The target was a GCN5-related N-acetyltransferase from Bacillota.

Target sequence: MIDKNIKIISLHEKPQLANEVIDYANKNWPPISKYFTEVVQQVLDTDESLPKCFILLKNQRIIGLYTLVNQDLVERKDLSPWIAMIFIDEKERAQGLCKEILLHGRRIAGDLGFDKVYLSTNHIGLYEKYGFKEIALDMFVWGRPAKIYEHSSIS

Starting minibinder sequence: MSLTDFLTPEEKAYFERIAALLKEKKGGKLSDEEIEIQAFITIDYDNASLLRVLKAFYPNLSPKELEDALADLRKKYGGDPAFSSDNGRNLD

Co-folded model of the target and the binder:
Amino acid sequence: MIDKNIKIISLHEKPQLANEVIDYANKNWPPISKYFTEVVQQVLDTDESLPKCFILLKNQRIIGLYTLVNQDLVERKDLSPWIAMIFIDEKERAQGLCKEILLHGRRIAGDLGFDKVYLSTNHIGLYEKYGFKEIALDMFVWGRPAKIYEHSSIS
Amino acid sequence: MSLTDFLTPEEKAYFERIAALLKEKKGGKLSDEEIEIQAFITIDYDNASLLRVLKAFYPNLSPKELEDALADLRKKYGGDPAFSSDNGRNLD
């Protein structure tokens, strides 16, 4: 059960947060910042159903983010959509926010008409706790092996 | 005797899947030895299984020497860990 003071909002709903969430990603996760910034720009420049950028707010403070995208940073091109770029403030962890992000992403994917969602990771054991199953190995675009996980959407 | 002799059956199956992927994708650029090292360091990003195996293979090294050796292997063969996944440990 998520803290009532914590909300997941879409960047499309509050586009004025764009610079703040980019600054947040650059401060907290510098290596991903280039790729995340590109997703934010696509969200703002298009009215297509994907990509989407989601921001976790605790009251008015950004405490995390994730994206729903057609193409994750892996070599394979045959799967969509992806729950990607998941980040949660270290101080806000251990309260079920990863579970809520994954449920939220699965719901959004279902609302968009997808039957499945995917994610890529190096973690072992994390996403299995939430019912994701490894279906493949692939490569991240920067040349490291990537595990590919699948779950059903939520209709 | 190789490092893979100290892997559990589950770890060895995962190692072989990773090694096969790396050979397919990088076999023209990496030697078989380099592929095996990259596959080995990929099976456990939390290090516990790798340190157990390294201790068995190098029993005279201290825990710090084993950790330093693993960090050196990751630096040389593992790529930038900052790009490897979400940046959250224990996202739960």

Nothing was measured in the laboratory: every structure and outcome was a computed prediction.

The first mutant was Arg17Val. In the binder's first helix, Arg17 formed a salt bridge with target Glu134 and rested against target Leu137. The change was predicted to make binding weaker and was dropped. The mutant could not be placed reliably on the target, but a short, uncharged valine presumably could not replace the salt bridge.

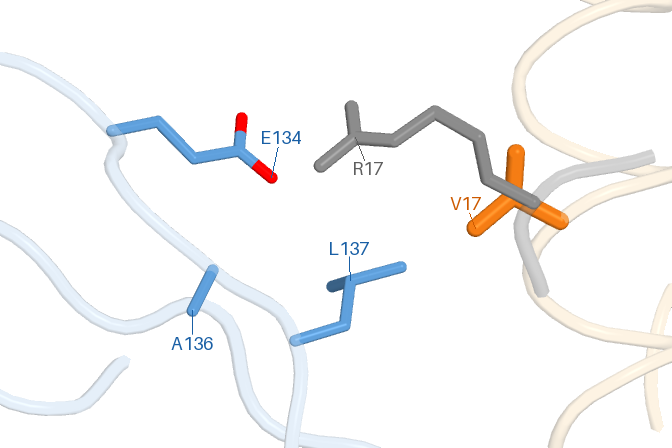
Arg17Val near target Glu134 and Leu137, with the old side chain in gray, the new one in orange and target residues in blue. In every panel, a dashed line is a polar contact in that particular model; the text counts only contacts that most of the models share.

Leu21Phe, one turn along the helix, replaced a leucine lying against target Leu137, Asp138 and Met139. Taken on its own, it appeared to favor predicted binding, and it was carried forward. Phenylalanine kept those contacts and also reached target Pro145, suggesting that the larger ring covered this mostly nonpolar patch more fully.

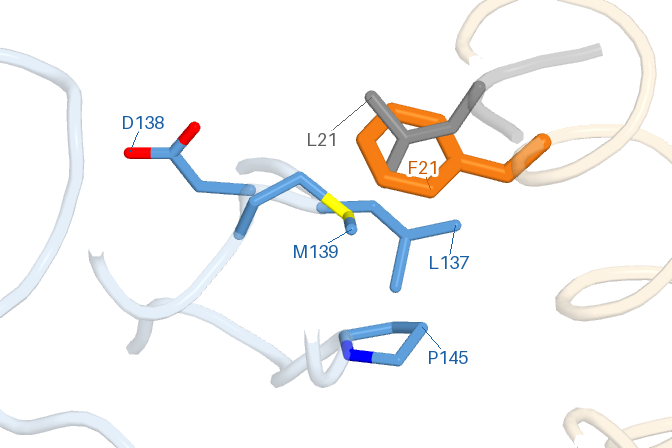
Leu21Phe with target Leu137, Asp138, Met139 and Pro145.

Ser85Ala+Gly88Phe altered the binder's C-terminal loop. Ser85 touched target Ala84 and hydrogen-bonded to the target backbone at Met85, Ile86 and Ser120, while the backbone of Gly88 bonded to target His123. All told, the mutant was predicted to bind much as before, and it was not kept. Ala85 had no lasting contact, whereas Phe88 met target Trp29 and Phe87, so a gain may have offset a loss.

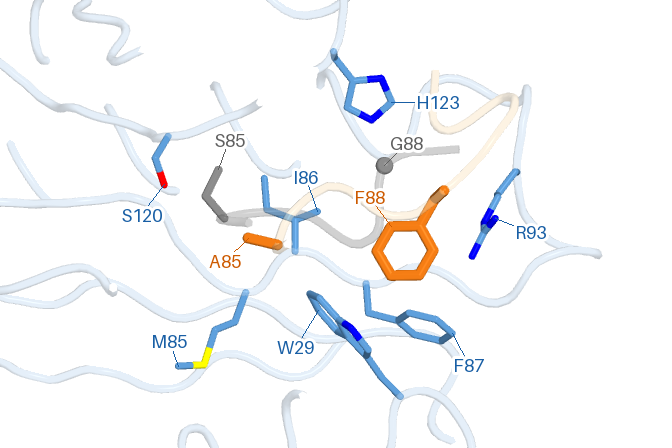
Ser85Ala+Gly88Phe with target Trp29, Met85, Ile86, Phe87, Ser120 and His123.

Ile18Tyr+Asp86Trp paired a first-helix change with one in the loop. Ile18 lay against target Leu137 and Pro145, and Asp86 hydrogen-bonded to target Thr121 and Tyr127. Compared with the best design so far, this mutant was expected to bind more tightly, and both changes were kept. Tyr18 preserved the old packing, reached target Lys147 and hydrogen-bonded to target Asn122, which lost contact with binder Tyr14. Trp86 settled against target Trp29, Pro30 and Pro31. From this mutant alone, either aromatic residue could have been responsible.

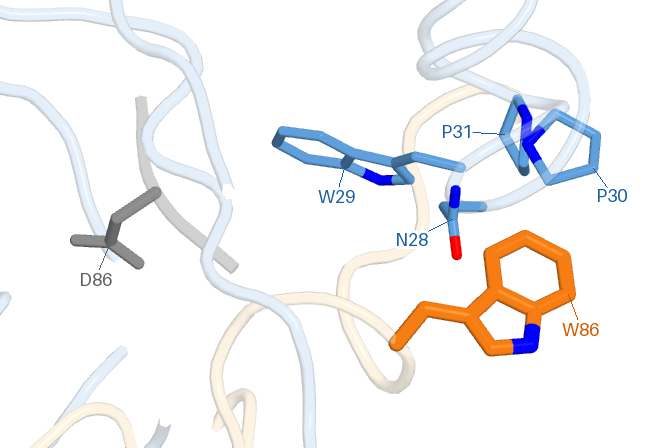
Asp86Trp with target Trp29, Pro30 and Pro31, the old binder superimposed on the new pose.

Gln38Arg+Pro81Leu changed a second-helix glutamine that grazed target Gly143 and a loop proline that grazed target Pro31. Predicted binding stayed about level, and neither change was retained. Arg38 hydrogen-bonded to the backbone of target Gly143, and Leu81 met target Arg144. Binder Lys26 lost its own bond to that glycine, so one donor may simply have replaced another.

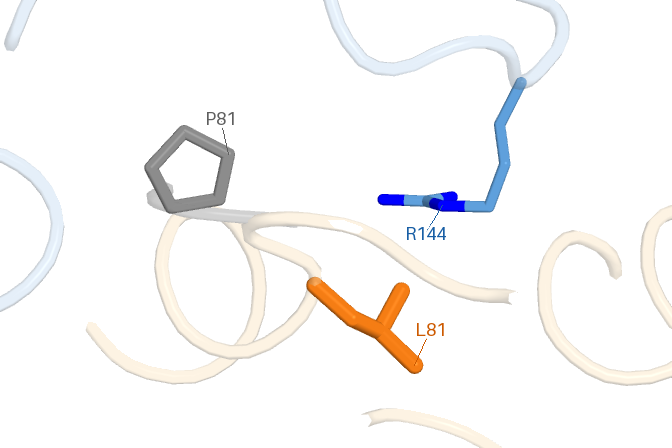
Pro81Leu with target Arg144, the old binder superimposed on the new pose.

Trp86Asp restored the original loop residue, removing the ring that lay against target Trp29, Pro30 and Pro31. This made computed binding little different, and the best design so far kept Trp86. Aspartate found no lasting partner, yet the tryptophan was hardly missed. The earlier gain therefore probably came from Ile18Tyr, which combined packing with a hydrogen bond.

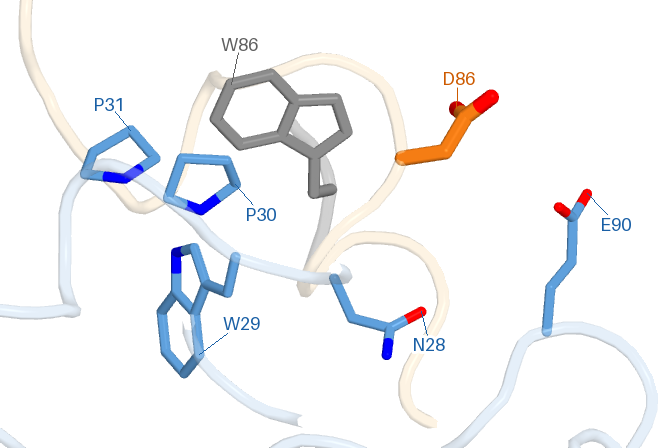
Trp86Asp with target Asn28, Trp29, Pro30 and Pro31.

Arg89Gln+Asp92Glu lay at the end of the loop. Arg89 only brushed target Arg93 and His123, while Asp92 formed a salt bridge with target Lys129 and a hydrogen bond with target Tyr130. The pair appeared neutral for predicted binding and was set aside. Gln89 remained peripheral, and Glu92 kept the salt bridge while making a backbone bond to target Gly96. Conserving the charge plausibly left little altered.

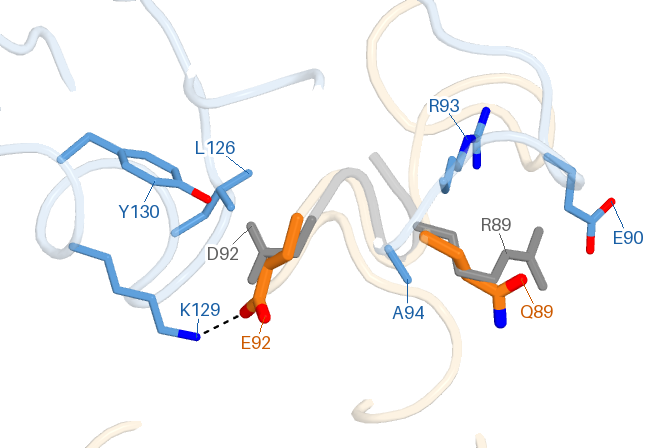
Arg89Gln+Asp92Glu with target Arg93, Lys129 and Tyr130.

Arg17Lys+Asp92Glu changed the binder's salt-bridge partners for target Glu134 and Lys129, respectively. Overall, the mutant was predicted to bind about as well, and it was not adopted. Both bridges survived, and Lys17 still leaned on target Leu137. Set beside the valine result, this suggested that position 17 needed a long, positive side chain, though not necessarily arginine.

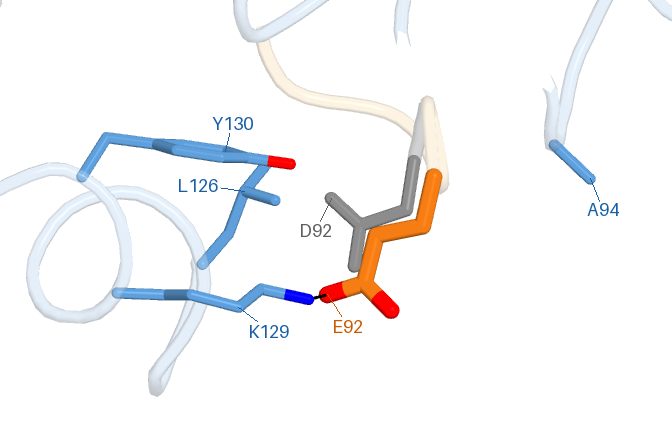
Asp92Glu with target Leu126, Lys129 and Tyr130.

Leu91Lys put a charge where a loop leucine had nestled against target Cys98 and Leu126. The mutant was expected to bind about as tightly as the best design so far, which kept its leucine. Lys91 gave up that packing and merely skimmed target Lys129, implying that the nonpolar contact had contributed little.

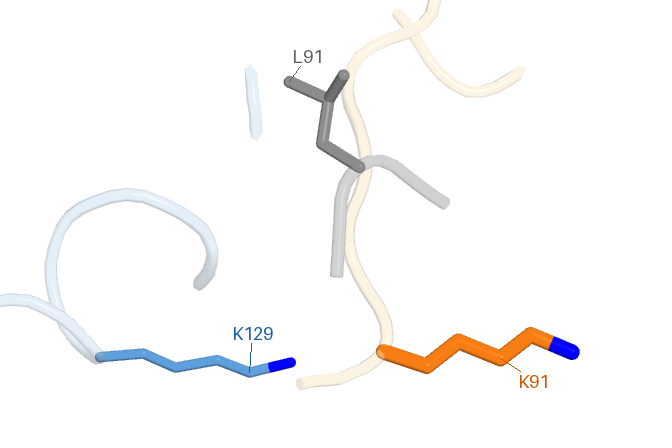
Leu91Lys with target Lys129, the old binder superimposed on the new pose.

Tyr14Phe+Lys26Ala removed polar groups from the first helix. Tyr14 lay against target Ile124 and Lys147, and Lys26 hydrogen-bonded to the backbone of target Gly143. With these changes, predicted binding dropped, and both were discarded. Phe14 touched only target Ile124, and Ala26 had no persistent contact. Either loss could have mattered, and their effects could not be separated.

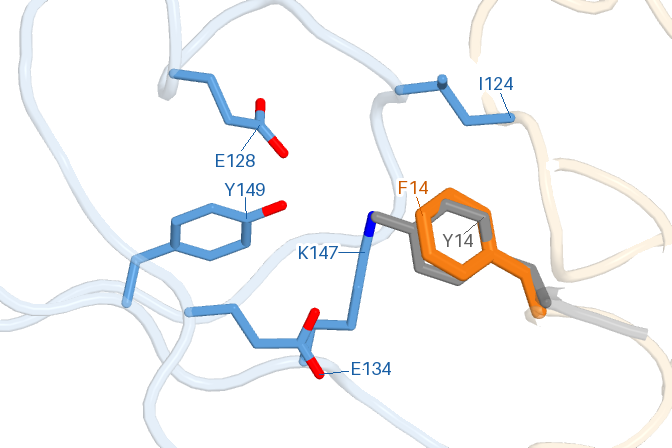
Tyr14Phe with target Ile124, Glu134 and Lys147.

Asp44Asn+Pro81Ala changed a second-helix aspartate resting on target Ile124 and the loop proline at the edge of target Pro31. The changes made no clear difference to modelled binding and were not kept. Asn44 lost its contact while Ala81 met target Trp142, perhaps an even exchange of minor interactions.

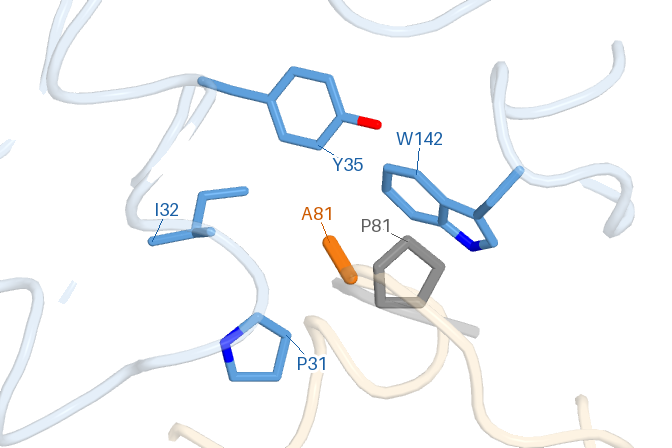
Pro81Ala with target Pro31, Ile32, Tyr35 and Trp142.

Leu22Tyr+Asp80Gly replaced a first-helix leucine that touched target Pro145 and a loop aspartate that touched target Trp142. Taken together, they appeared to disfavor predicted binding strongly and were rejected. Tyr22 still met the proline, while Gly80 scarcely reached the tryptophan. These contacts did not explain so large a loss, although crowding by tyrosine or a loop loosened by glycine might have contributed.

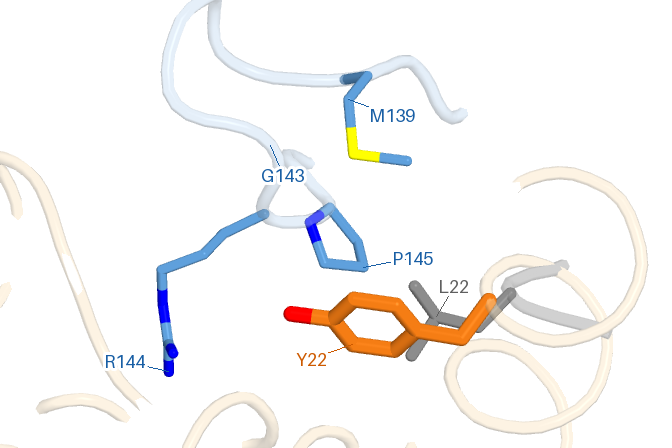
Leu22Tyr with target Met139, Gly143, Arg144 and Pro145.

Phe21Gly+Thr42Phe removed the ring covering target Leu137, Asp138, Met139 and Pro145 and enlarged a second-helix threonine that touched the same proline. All told, the mutant was predicted to bind far more weakly, and it was discarded. No dependable bound arrangement emerged. Glycine probably emptied the patch and destabilized the helix, and Phe42 may have clashed, but neither change was tested alone.

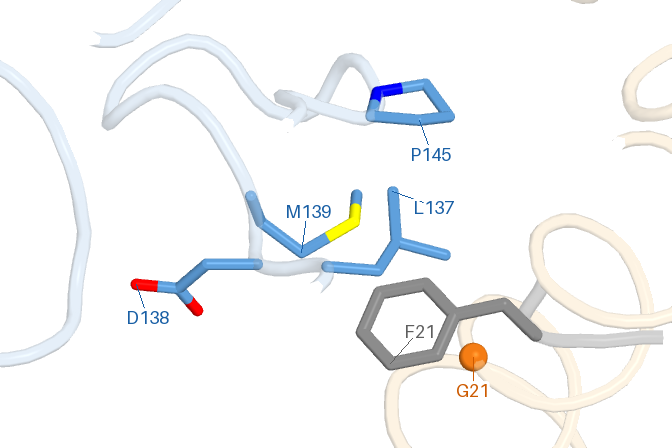
Phe21Gly with target Leu137, Asp138, Met139 and Pro145.

Glu11Met+Ile41Asp changed residues in the first and second helices that made only glancing contact with target Ile124 and Arg144, respectively. The mutant was expected to bind about as tightly as the best design so far and was not retained. The binder shifted on the target, Met11 found no regular partner, and Asp41 hardly reached target Arg144. Despite its complementary charge, aspartate may have been too short for a salt bridge.

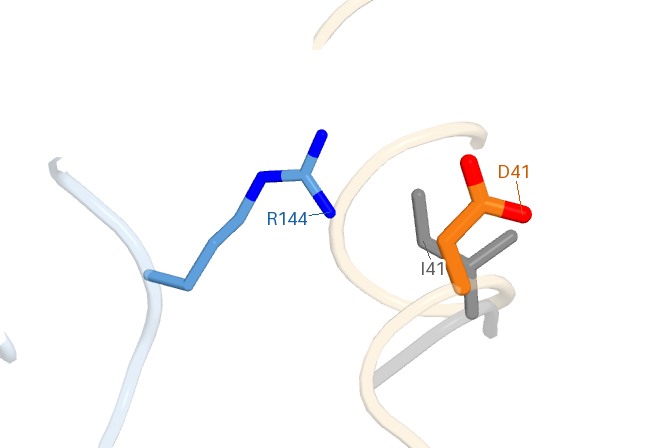
Ile41Asp with target Arg144.

Arg74Tyr+Gly88Ser replaced a fourth-helix arginine close to the positively charged target Arg144 and a loop glycine that by then had no lasting contact. Predicted binding rose, and both changes were carried forward. Tyr74 made no consistent contact, and Ser88 only brushed target His123. Relief of charge repulsion was a plausible reason, although no mutant isolated it.

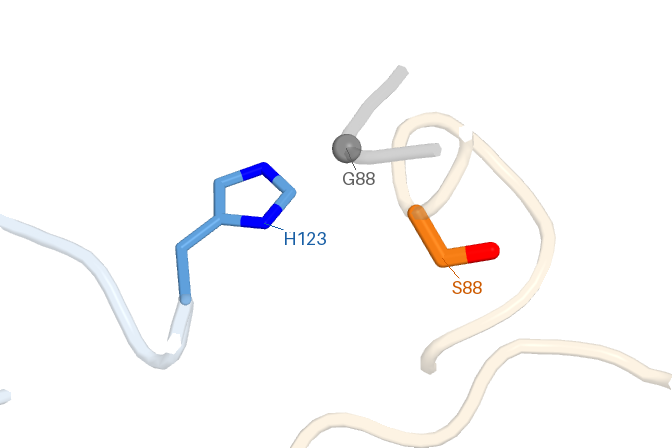
Gly88Ser with target His123.

Asp44Pro+Phe83Met changed the second-helix aspartate, now hydrogen-bonded to target His123, and a loop phenylalanine with no regular partner. The changes made computed binding weaker and were dropped. Pro44 lay against target Asn122, His123 and Ile124 without the hydrogen bond, and Met83 remained unengaged. Since asparagine had earlier been tolerated at position 44, proline's strain on the helix was a possible cause.

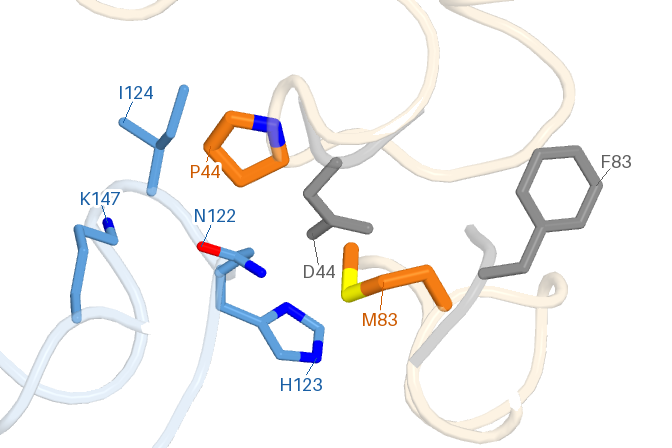
Asp44Pro+Phe83Met with target Asn122, His123, Ile124 and Lys147.

Asn90Asp introduced a negative charge at a loop position that grazed target Arg93. Taken on its own, it appeared neutral for predicted binding and was not kept. Asp90 touched the arginine just as lightly, suggesting that opposite charges offered little unless held together.

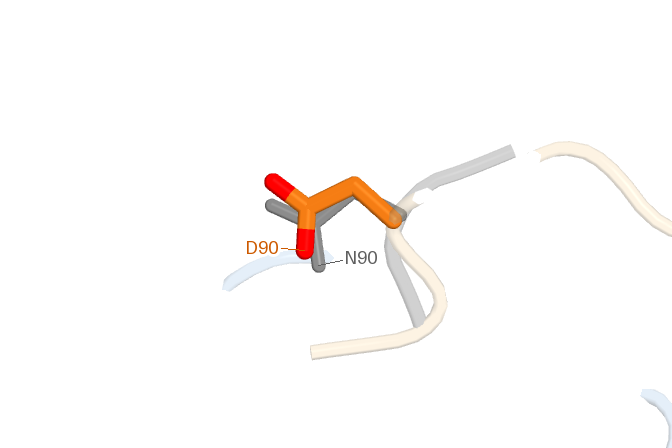
Asn90Asp, with no target residue near enough to be drawn.

Ile41Glu+Asp92Met replaced the second-helix isoleucine, now resting against target Arg144, and the terminal aspartate, which bridged to target Lys129 and hydrogen-bonded to target Gln95, Gly96 and Tyr130. All told, the mutant was predicted to bind more strongly, and both changes were kept. Glu41 formed a salt bridge with target Arg144, whereas Met92 only skimmed target Arg93. The binder also shifted: its Tyr14 and Tyr18 gained hydrogen bonds to target Glu134 and Asn122, respectively, while its Trp86 left target Pro30 and Pro31. Glutamate's extra length may have allowed the bridge that aspartate had missed, although releasing the tail could also have helped.

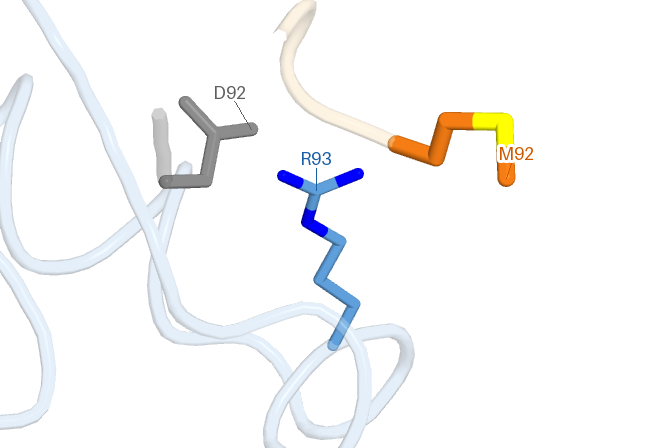
Asp92Met with target Arg93, the old binder superimposed on the new pose.

This mutant was the best design overall, carrying Ile18Tyr+Leu21Phe+Ile41Glu+Arg74Tyr+Asp86Trp+Gly88Ser+Asp92Met. Its predicted binding was far better than that of the starting design, and its interface was modelled with confidence.

Final sequence: MSLTDFLTPEEKAYFERYAAFLKEKKGGKLSDEEIEIQAFETIDYDNASLLRVLKAFYPNLSPKELEDALADLYKKYGGDPAFSSWNSRNLM

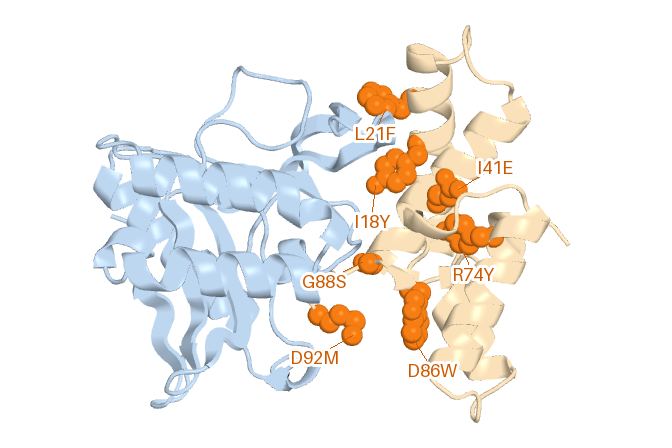
The final complex, with the target in pale blue, the binder in pale orange and side chains that differ from the start as orange spheres.

The predictions favored a binder whose first helix covered the target patch around Leu137, Met139 and Pro145. The clearest gains came from phenylalanine at binder position 21 and tyrosine at 18, the latter also hydrogen-bonding to target Asn122. Position 17 called for arginine or lysine opposite target Glu134. Binder Tyr14, Leu22, Lys26 and Thr42 bordered this core and seemed worth preserving, though each was changed only as part of a pair. In the final complex, binder Asp46 and Asn47, which were never varied, also hydrogen-bonded to the target backbone around Asn122.

Near target Arg144, the predictions favored designs with glutamate at binder position 41 and no arginine at 74, again on evidence from paired changes. The C-terminal loop tolerated many substitutions, and its individual contacts were a poor guide to predicted binding. The changes to avoid were those found in the disfavored mutants: removing the charge at binder position 17 or the ring at 21, stripping the polar groups from 14 and 26 together, adding bulk at 22 or 42, and introducing proline at 44 or glycine at 80.